Client: How can a binder cover exposed aromatic and aliphatic side chains while accommodating the charges around them? That is the problem on this NUDIX hydrolase from Actinomycetes.

The target is: MMILIAGPYRSGTGDDPELMAANLARLEEAAWPIFQAGHVPMIGEWVALPVLRGAGPERADEIFYPTARRLLQHCDAVLRLPGESTGADQDVKIAQERGIPVYYDLAEIPA

The starting minibinder is: SLTEADRQAFVRFRKQFQQRLYDLYLRRVNDAGDDDDDDDDEVLERILDYLVEEFVQAMRAFRESLQ

The predicted pose of the binder on its target:
């Protein structure tokens, strides 16, 4: 399966780079177990951050949400990590509307 | 089964491909030019379509390369 990892990145950080880096690290910690289980992990920030670097920080909302939405179109499931995130909540809502699985723990994902 | 060396290859691939995504972004912006269309939103959306497809394909190919 191609699995979107959805969770906090900017939410609740006040754009503090250290808090966002900590959030990104939590997203990335889930990627390797998913890959080991025979799946393909997807993180919206992996595509969005290179684009943001080129486009400028003022365009963040035009980049993060549309990137995650595009990646989700290729995904067969979502892993929702804990924490408040408007973007991750939207990803879960879209997944539910499409009838694809939403997992809340790595242990729920089929090997 | 996947090894620690495979994990490090995965991390290295993802970092290298993020740099490639940045380079592809700059190239696509330059190819769009500075014409009077001024519809930067449509240009950005087309670039996001392209980069997402490139990344999805690269991740699938990387998984296949470990088999």
């Amino acid at each position: 399966m191609m699995i979107l990892i959805a969770g906090p990145y900017r939410s609740g950080t006040g754009d503090d780079p250290e808090l966002m880096a900590a959030n990104l690290a939590r997203l990335e910690e889930a990627a390797w177990p998913i890959f080991q289980a025979g799946h393909v992990p997807m993180i919206g920030e992996w595509v969005a951050l290179p684009v943001l670097r080129g486009a400028g920080p003022e365009r963040a909302d035009e980049i993060f949400y549309p990137t995650a939405r595009r990646l989700l179109q290729h995904c067969d499931a979502v892993l929702r990590l804990p924490g408040e995130s408007t973007g991750a909540d939207q990803d879960v809502k879209i997944a539910q509307e499409r009838g694809i699985p939403v997992y809340y723990d790595l242990a729920e994902i089929p090997a | 089964s996947l090894t620690e060396a495979d994990r490090q290859a995965f991390v290295r691939f993802r970092k290298q491909f993020q740099q490639r995504l940045y380079d592809l972004y700059l190239r696509r912006v330059n190819d769009a030019g500075d014409d009077d269309d001024d519809d930067d939103d449509e240009v950005l959306e087309r670039i996001l379509d392209y980069l997402v497809e490139e990344f999805v394909q690269a991740m699938r190919a990387f998984r296949e390369s470990l088999q």

Consultant: It lays two helices across the site. Every structure and binding effect here is computed, not measured. Each variant edits the parent, the best binder so far.

Client: Take phenylalanine 10 to tryptophan, arginine 14 to leucine and valine 52 to aspartate. Phe10 sits against target Trp32 and Phe35, Arg14 pairs with target Glu28, and Val52 touches target Arg70 and Leu71.

Consultant: Predicted affinity falls sharply. Trp10 adds target Trp46 and Asp52 pairs with Arg70, but the Glu28 bridge and Leu71 contact vanish, probably outweighing those gains.

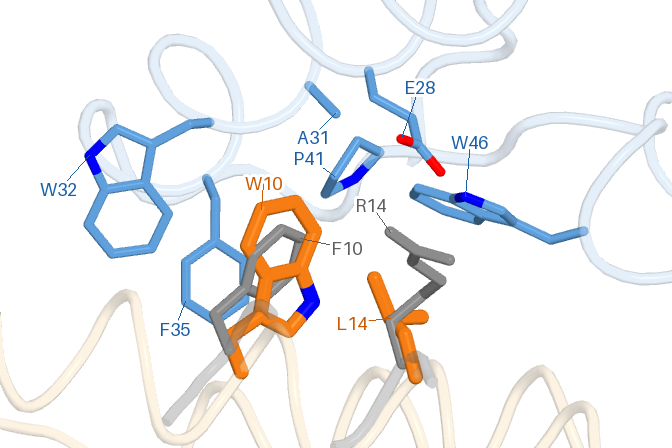
Phenylalanine 10 to tryptophan and arginine 14 to leucine near target Glu28, Trp32 and Trp46, with old side chains gray, new ones orange and target residues blue. Each close-up shows one of several predicted models, with close polar atoms joined by dashes; the text follows the consensus of the predictions, so the two can differ.

Client: What about tyrosine 22 to phenylalanine, aspartate 49 to glutamate and glutamate 53 to serine? Respectively, they touch target Pro50, Arg70 and His74.

Consultant: Predicted affinity holds, so the parent stays. Phe22 and Glu49 keep their partners, while Ser53 loses the His74 hydrogen bond. That bond and the tyrosine hydroxyl look dispensable.

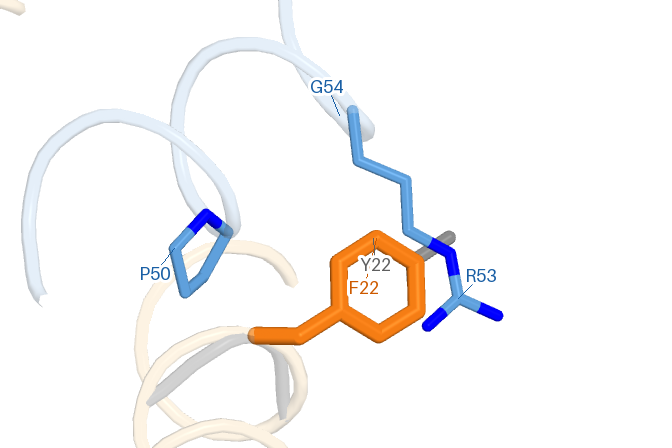
Tyrosine 22 to phenylalanine beside target Pro50, Arg53 and Gly54.

Client: And glutamate 53 to aspartate with phenylalanine 62 to arginine? Glu53 bonds to target His74; Phe62 rests on target Phe35.

Consultant: Predicted affinity falls. Asp53 hardly reaches His74, and Arg62 still meets Phe35. Since losing the His74 bond seemed tolerable, I suspect replacing a ring with a charge.

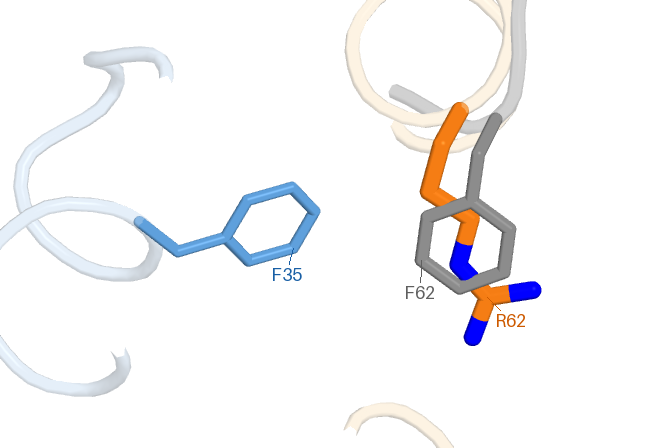
Phenylalanine 62 to arginine beside target Phe35.

Client: Consider phenylalanine 10 to leucine, glutamine 19 to tryptophan and arginine 63 to leucine. Phe10 spans target Ala31, Trp32, Phe35 and Pro41, Gln19 grazes target Arg53, and Arg63 hydrogen-bonds to the target backbone.

Consultant: There is a large fall in predicted affinity. Trp19 meets Arg53, but Leu10 loses Ala31 and Pro41, and Leu63 makes no backbone bonds. An underfilled hydrophobic patch may contribute.

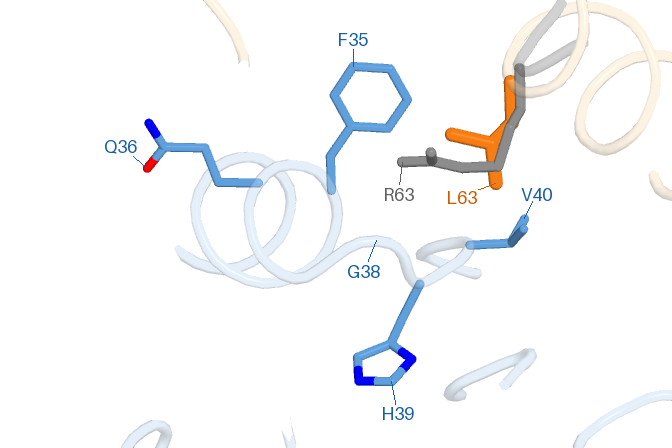
Arginine 63 to leucine near target Phe35, His39 and Val40.

Client: What of arginine 14 to lysine and leucine 51 to methionine? Arg14 touches target Glu28 and Trp46; Leu51 brushes target Val47 and Val51.

Consultant: Predicted affinity falls, although Lys14 keeps both partners and Met51 settles against Val51. Binder Leu44 and Met59 each lose a contact, but the cause is unclear.

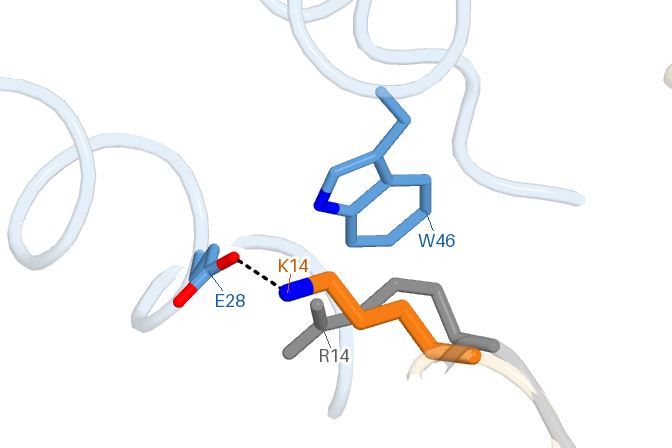
Arginine 14 to lysine beside target Glu28 and Trp46.

Client: Suppose leucine 21 to aspartate, tyrosine 22 to methionine and aspartate 49 to valine. The first two flank target Pro50, and Asp49 pairs with target Arg70.

Consultant: Predicted affinity falls steeply. Asp21 leaves target Val47 and Pro50, Met22 retains only Pro50, and Val49 cannot form a salt bridge. A carboxylate likely suits this nonpolar stretch poorly.

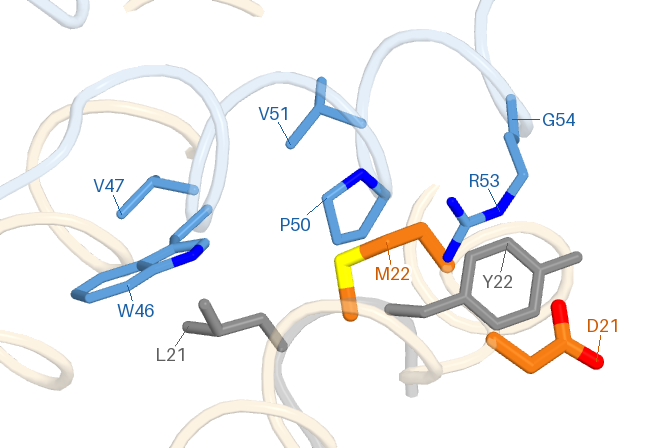
Leucine 21 to aspartate and tyrosine 22 to methionine near target Val47, Pro50 and Arg53.

Client: How about aspartate 6 to phenylalanine with leucine 21 to serine? Asp6 skims target Trp32; Leu21 covers target Val47 and Pro50.

Consultant: The fall in predicted affinity is large. Phe6 meets Trp32 while binder Phe10 loses it, and Ser21 keeps only Pro50. Both polar replacements suggest position 21 needs hydrophobic bulk, though neither came alone.

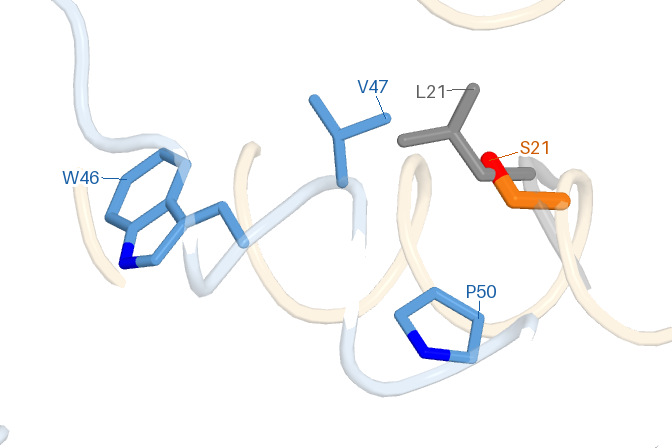
Leucine 21 to serine beside target Trp46, Val47 and Pro50.

Client: Try glutamine 18 to serine and arginine 63 to valine. Gln18 bonds to the target backbone at Trp46, and Arg63 at Phe35 and His39.

Consultant: Predicted affinity falls. Those bonds disappear, Val63 touches only target Val40, and binder Phe10 shifts. Serine is probably too short to reach Trp46.

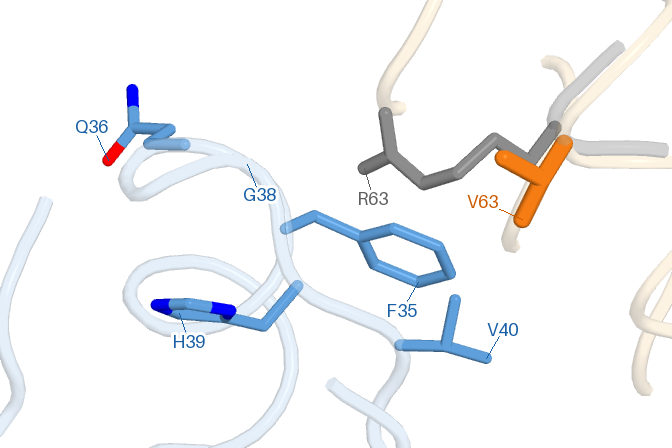
Arginine 63 to valine near target Phe35 and Val40.

Client: What about aspartate 31 to glutamate, arginine 63 to histidine and glutamate 64 to arginine? Only Arg63 has steady contacts, around target Phe35.

Consultant: Predicted affinity barely moves, and the parent stays. His63 touches Phe35 and bonds to the target backbone at Gly38, so arginine appears replaceable.

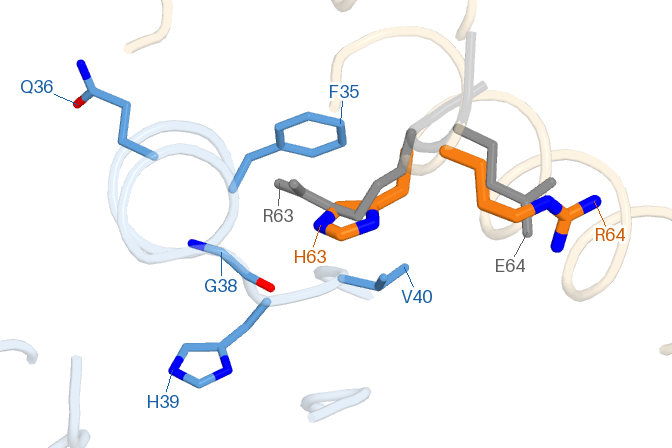
Arginine 63 to histidine and glutamate 64 to arginine near target Phe35, Gly38 and Val40.

Client: And valine 52 to glutamine with arginine 63 to glutamate? Val52 lies against target Arg70 and Leu71, Arg63 against target Phe35 and Gly38.

Consultant: Predicted affinity falls. Gln52 adds a bond to target His74, Glu63 makes no backbone bonds, and binder Phe10 loses two partners. Burying an amide beside Leu71 may be costly.

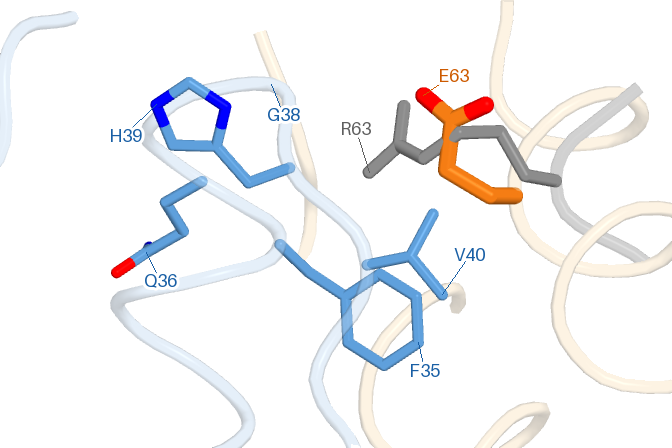
Arginine 63 to glutamate near target Phe35, His39 and Val40.

Client: Take leucine 24 to methionine, aspartate 41 to serine and glutamine 67 to histidine. Only Asp41 engages, pairing with target Arg59 but lying near target Glu62.

Consultant: Predicted affinity rises, making this the parent. Ser41 hydrogen-bonds to Glu62, while Met24 and His67 make no steady contact. Relieving repulsion between carboxylates plausibly helps, though that edit is not isolated.

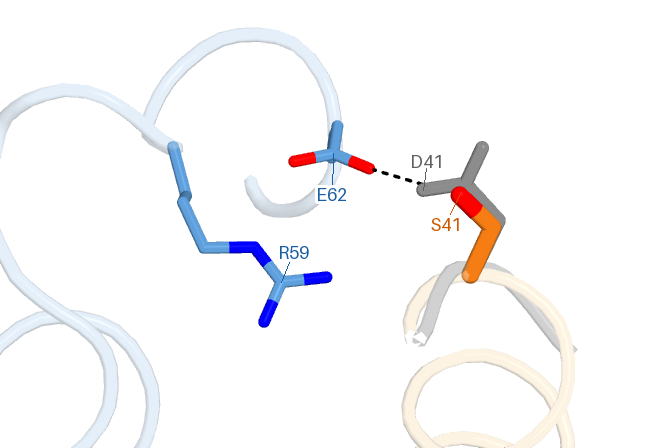
Aspartate 41 to serine beside target Arg59 and Glu62.

Client: What of glutamine 19 to glutamate and arginine 63 to alanine? In this parent, Gln19 bonds to target Arg53, and Arg63 to the target backbone at Phe35, Gly38 and His39.

Consultant: Predicted affinity rises, and both edits carry forward. Glu19 forms a salt bridge with Arg53. Ala63 touches only Phe35, while binder His67 now bonds to that residue's backbone. Alanine may make room for it; either edit could account for the gain.

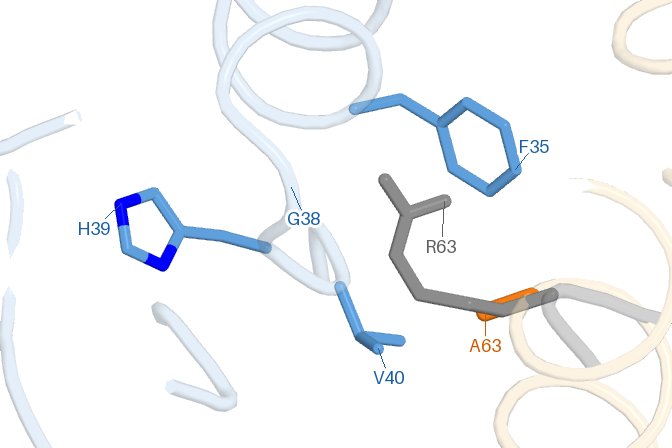
Arginine 63 to alanine near target Phe35, Gly38 and His39.

Client: Consider aspartate 6 to glycine, serine 41 to glutamate and valine 56 to histidine. Asp6 skims target Trp32, Ser41 bonds to target Glu62, and Val56 touches target Met2, Met42 and His74.

Consultant: Predicted affinity falls a long way. His56 adds a His74 bond, but Glu41 loses the Glu62 bond. Renewed acidity there, a polar ring among methionines or glycine loosening the helix could each contribute.

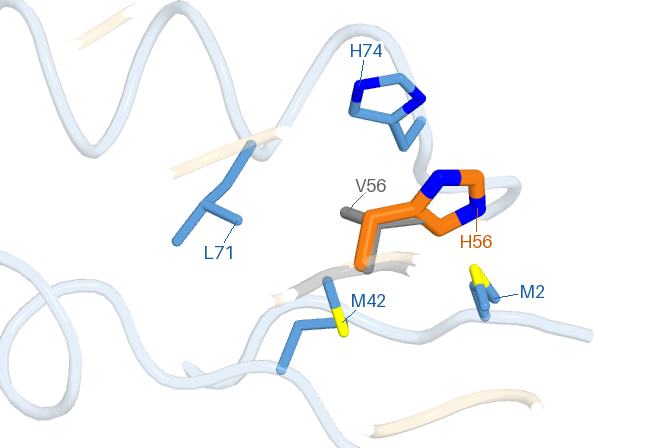
Valine 56 to histidine near target Met2, Met42 and His74.

Client: How about glycine 33 to alanine and glutamate 45 to glutamine? Gly33 has no steady partner; Glu45 pairs with target Arg70.

Consultant: Predicted affinity stays level, so neither is kept. Gln45 hydrogen-bonds to Arg70 and the target backbone at Glu62, perhaps offsetting the lost bridge.

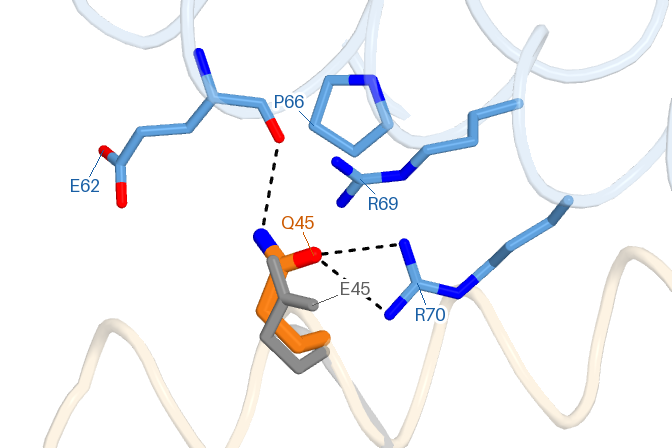
Glutamate 45 to glutamine near target Glu62 and Arg70.

Client: And glutamine 8 to valine with leucine 66 to methionine? Only Leu66 has a steady partner, target Phe35.

Consultant: The parent stands, with predicted affinity about unchanged. Met66 also touches Phe35, so either nonpolar chain seems adequate.

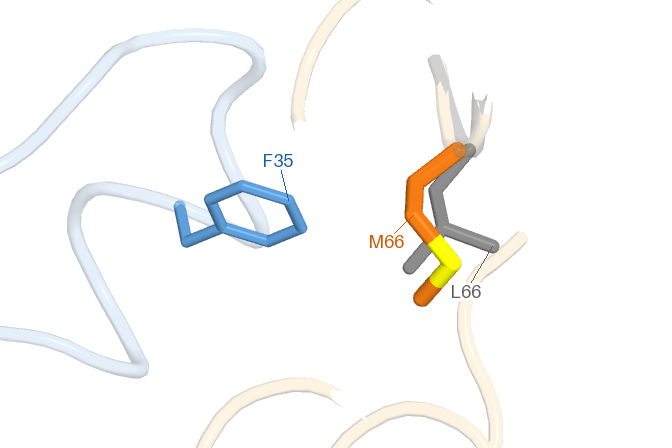
Leucine 66 to methionine beside target Phe35.

Client: Suppose glutamate 45 to glutamine, at the bridge to target Arg70, accompanies glutamine 57 to aspartate, which has no steady partner.

Consultant: Predicted affinity again holds, leaving the parent in place. Gln45 makes the same hydrogen bonds, reinforcing that its charge looks optional.

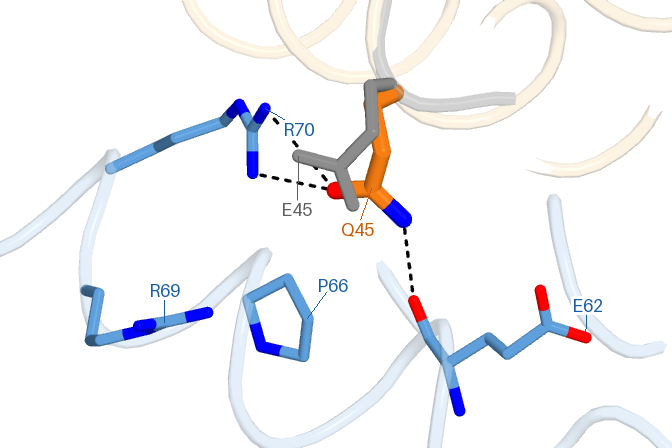
Glutamate 45 to glutamine beside target Glu62, Pro66 and Arg70.

Client: What about lysine 15 to arginine, arginine 27 to lysine and aspartate 38 to glutamate? None steadily touches the target.

Consultant: Predicted affinity is essentially the same, and none is kept. They preserve charge and gain no contacts, which probably explains it, although binder Glu45 loses its bridge.

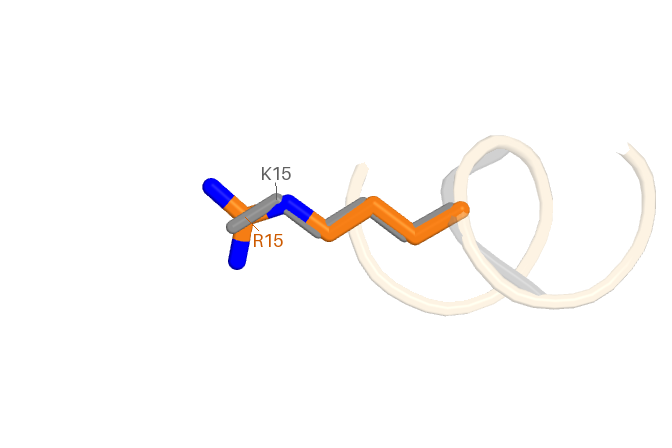
Lysine 15 to arginine, with no target residue close enough to draw.

Client: Which design comes out best?

Consultant: The parent carrying Glu19, Met24, Ser41, Ala63 and His67. Its interface is modelled confidently, with predicted affinity above the start's.

Its sequence is: SLTEADRQAFVRFRKQFQERLYDMYLRRVNDAGDDDDDDDSEVLERILDYLVEEFVQAMRAFAESLH

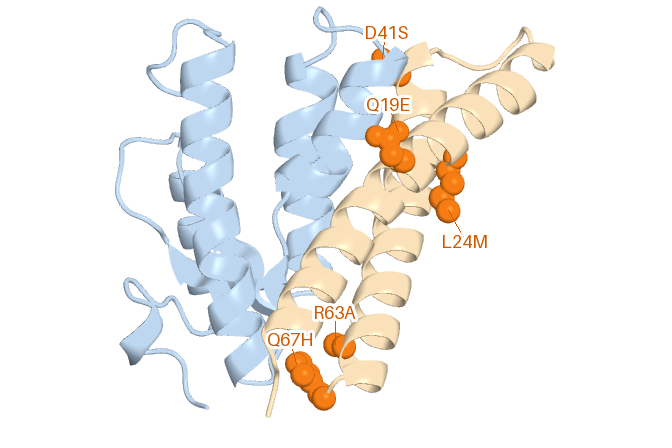
The final complex, with the target pale blue, the binder pale orange and side chains differing from the start as orange spheres.

Client: So what does this target want?

Consultant: Grouped edits blur the credit, but the predictions favor a nonpolar core: binder Phe10 and Phe62 around target Phe35, Leu21 and an aromatic at 22 over target Pro50, and valines at 52 and 56. Binder Phe55 and Met59, never edited, cover target Met42.

Around that core, they favor binder Arg14 facing target Glu28, Gln18 reaching the Trp46 backbone, Glu19 facing Arg53, neutral Ser41 beside Glu62, and small Ala63 with His67 near Phe35. They discourage acids at 41 and polar replacements in the core, even ones that add a hydrogen bond.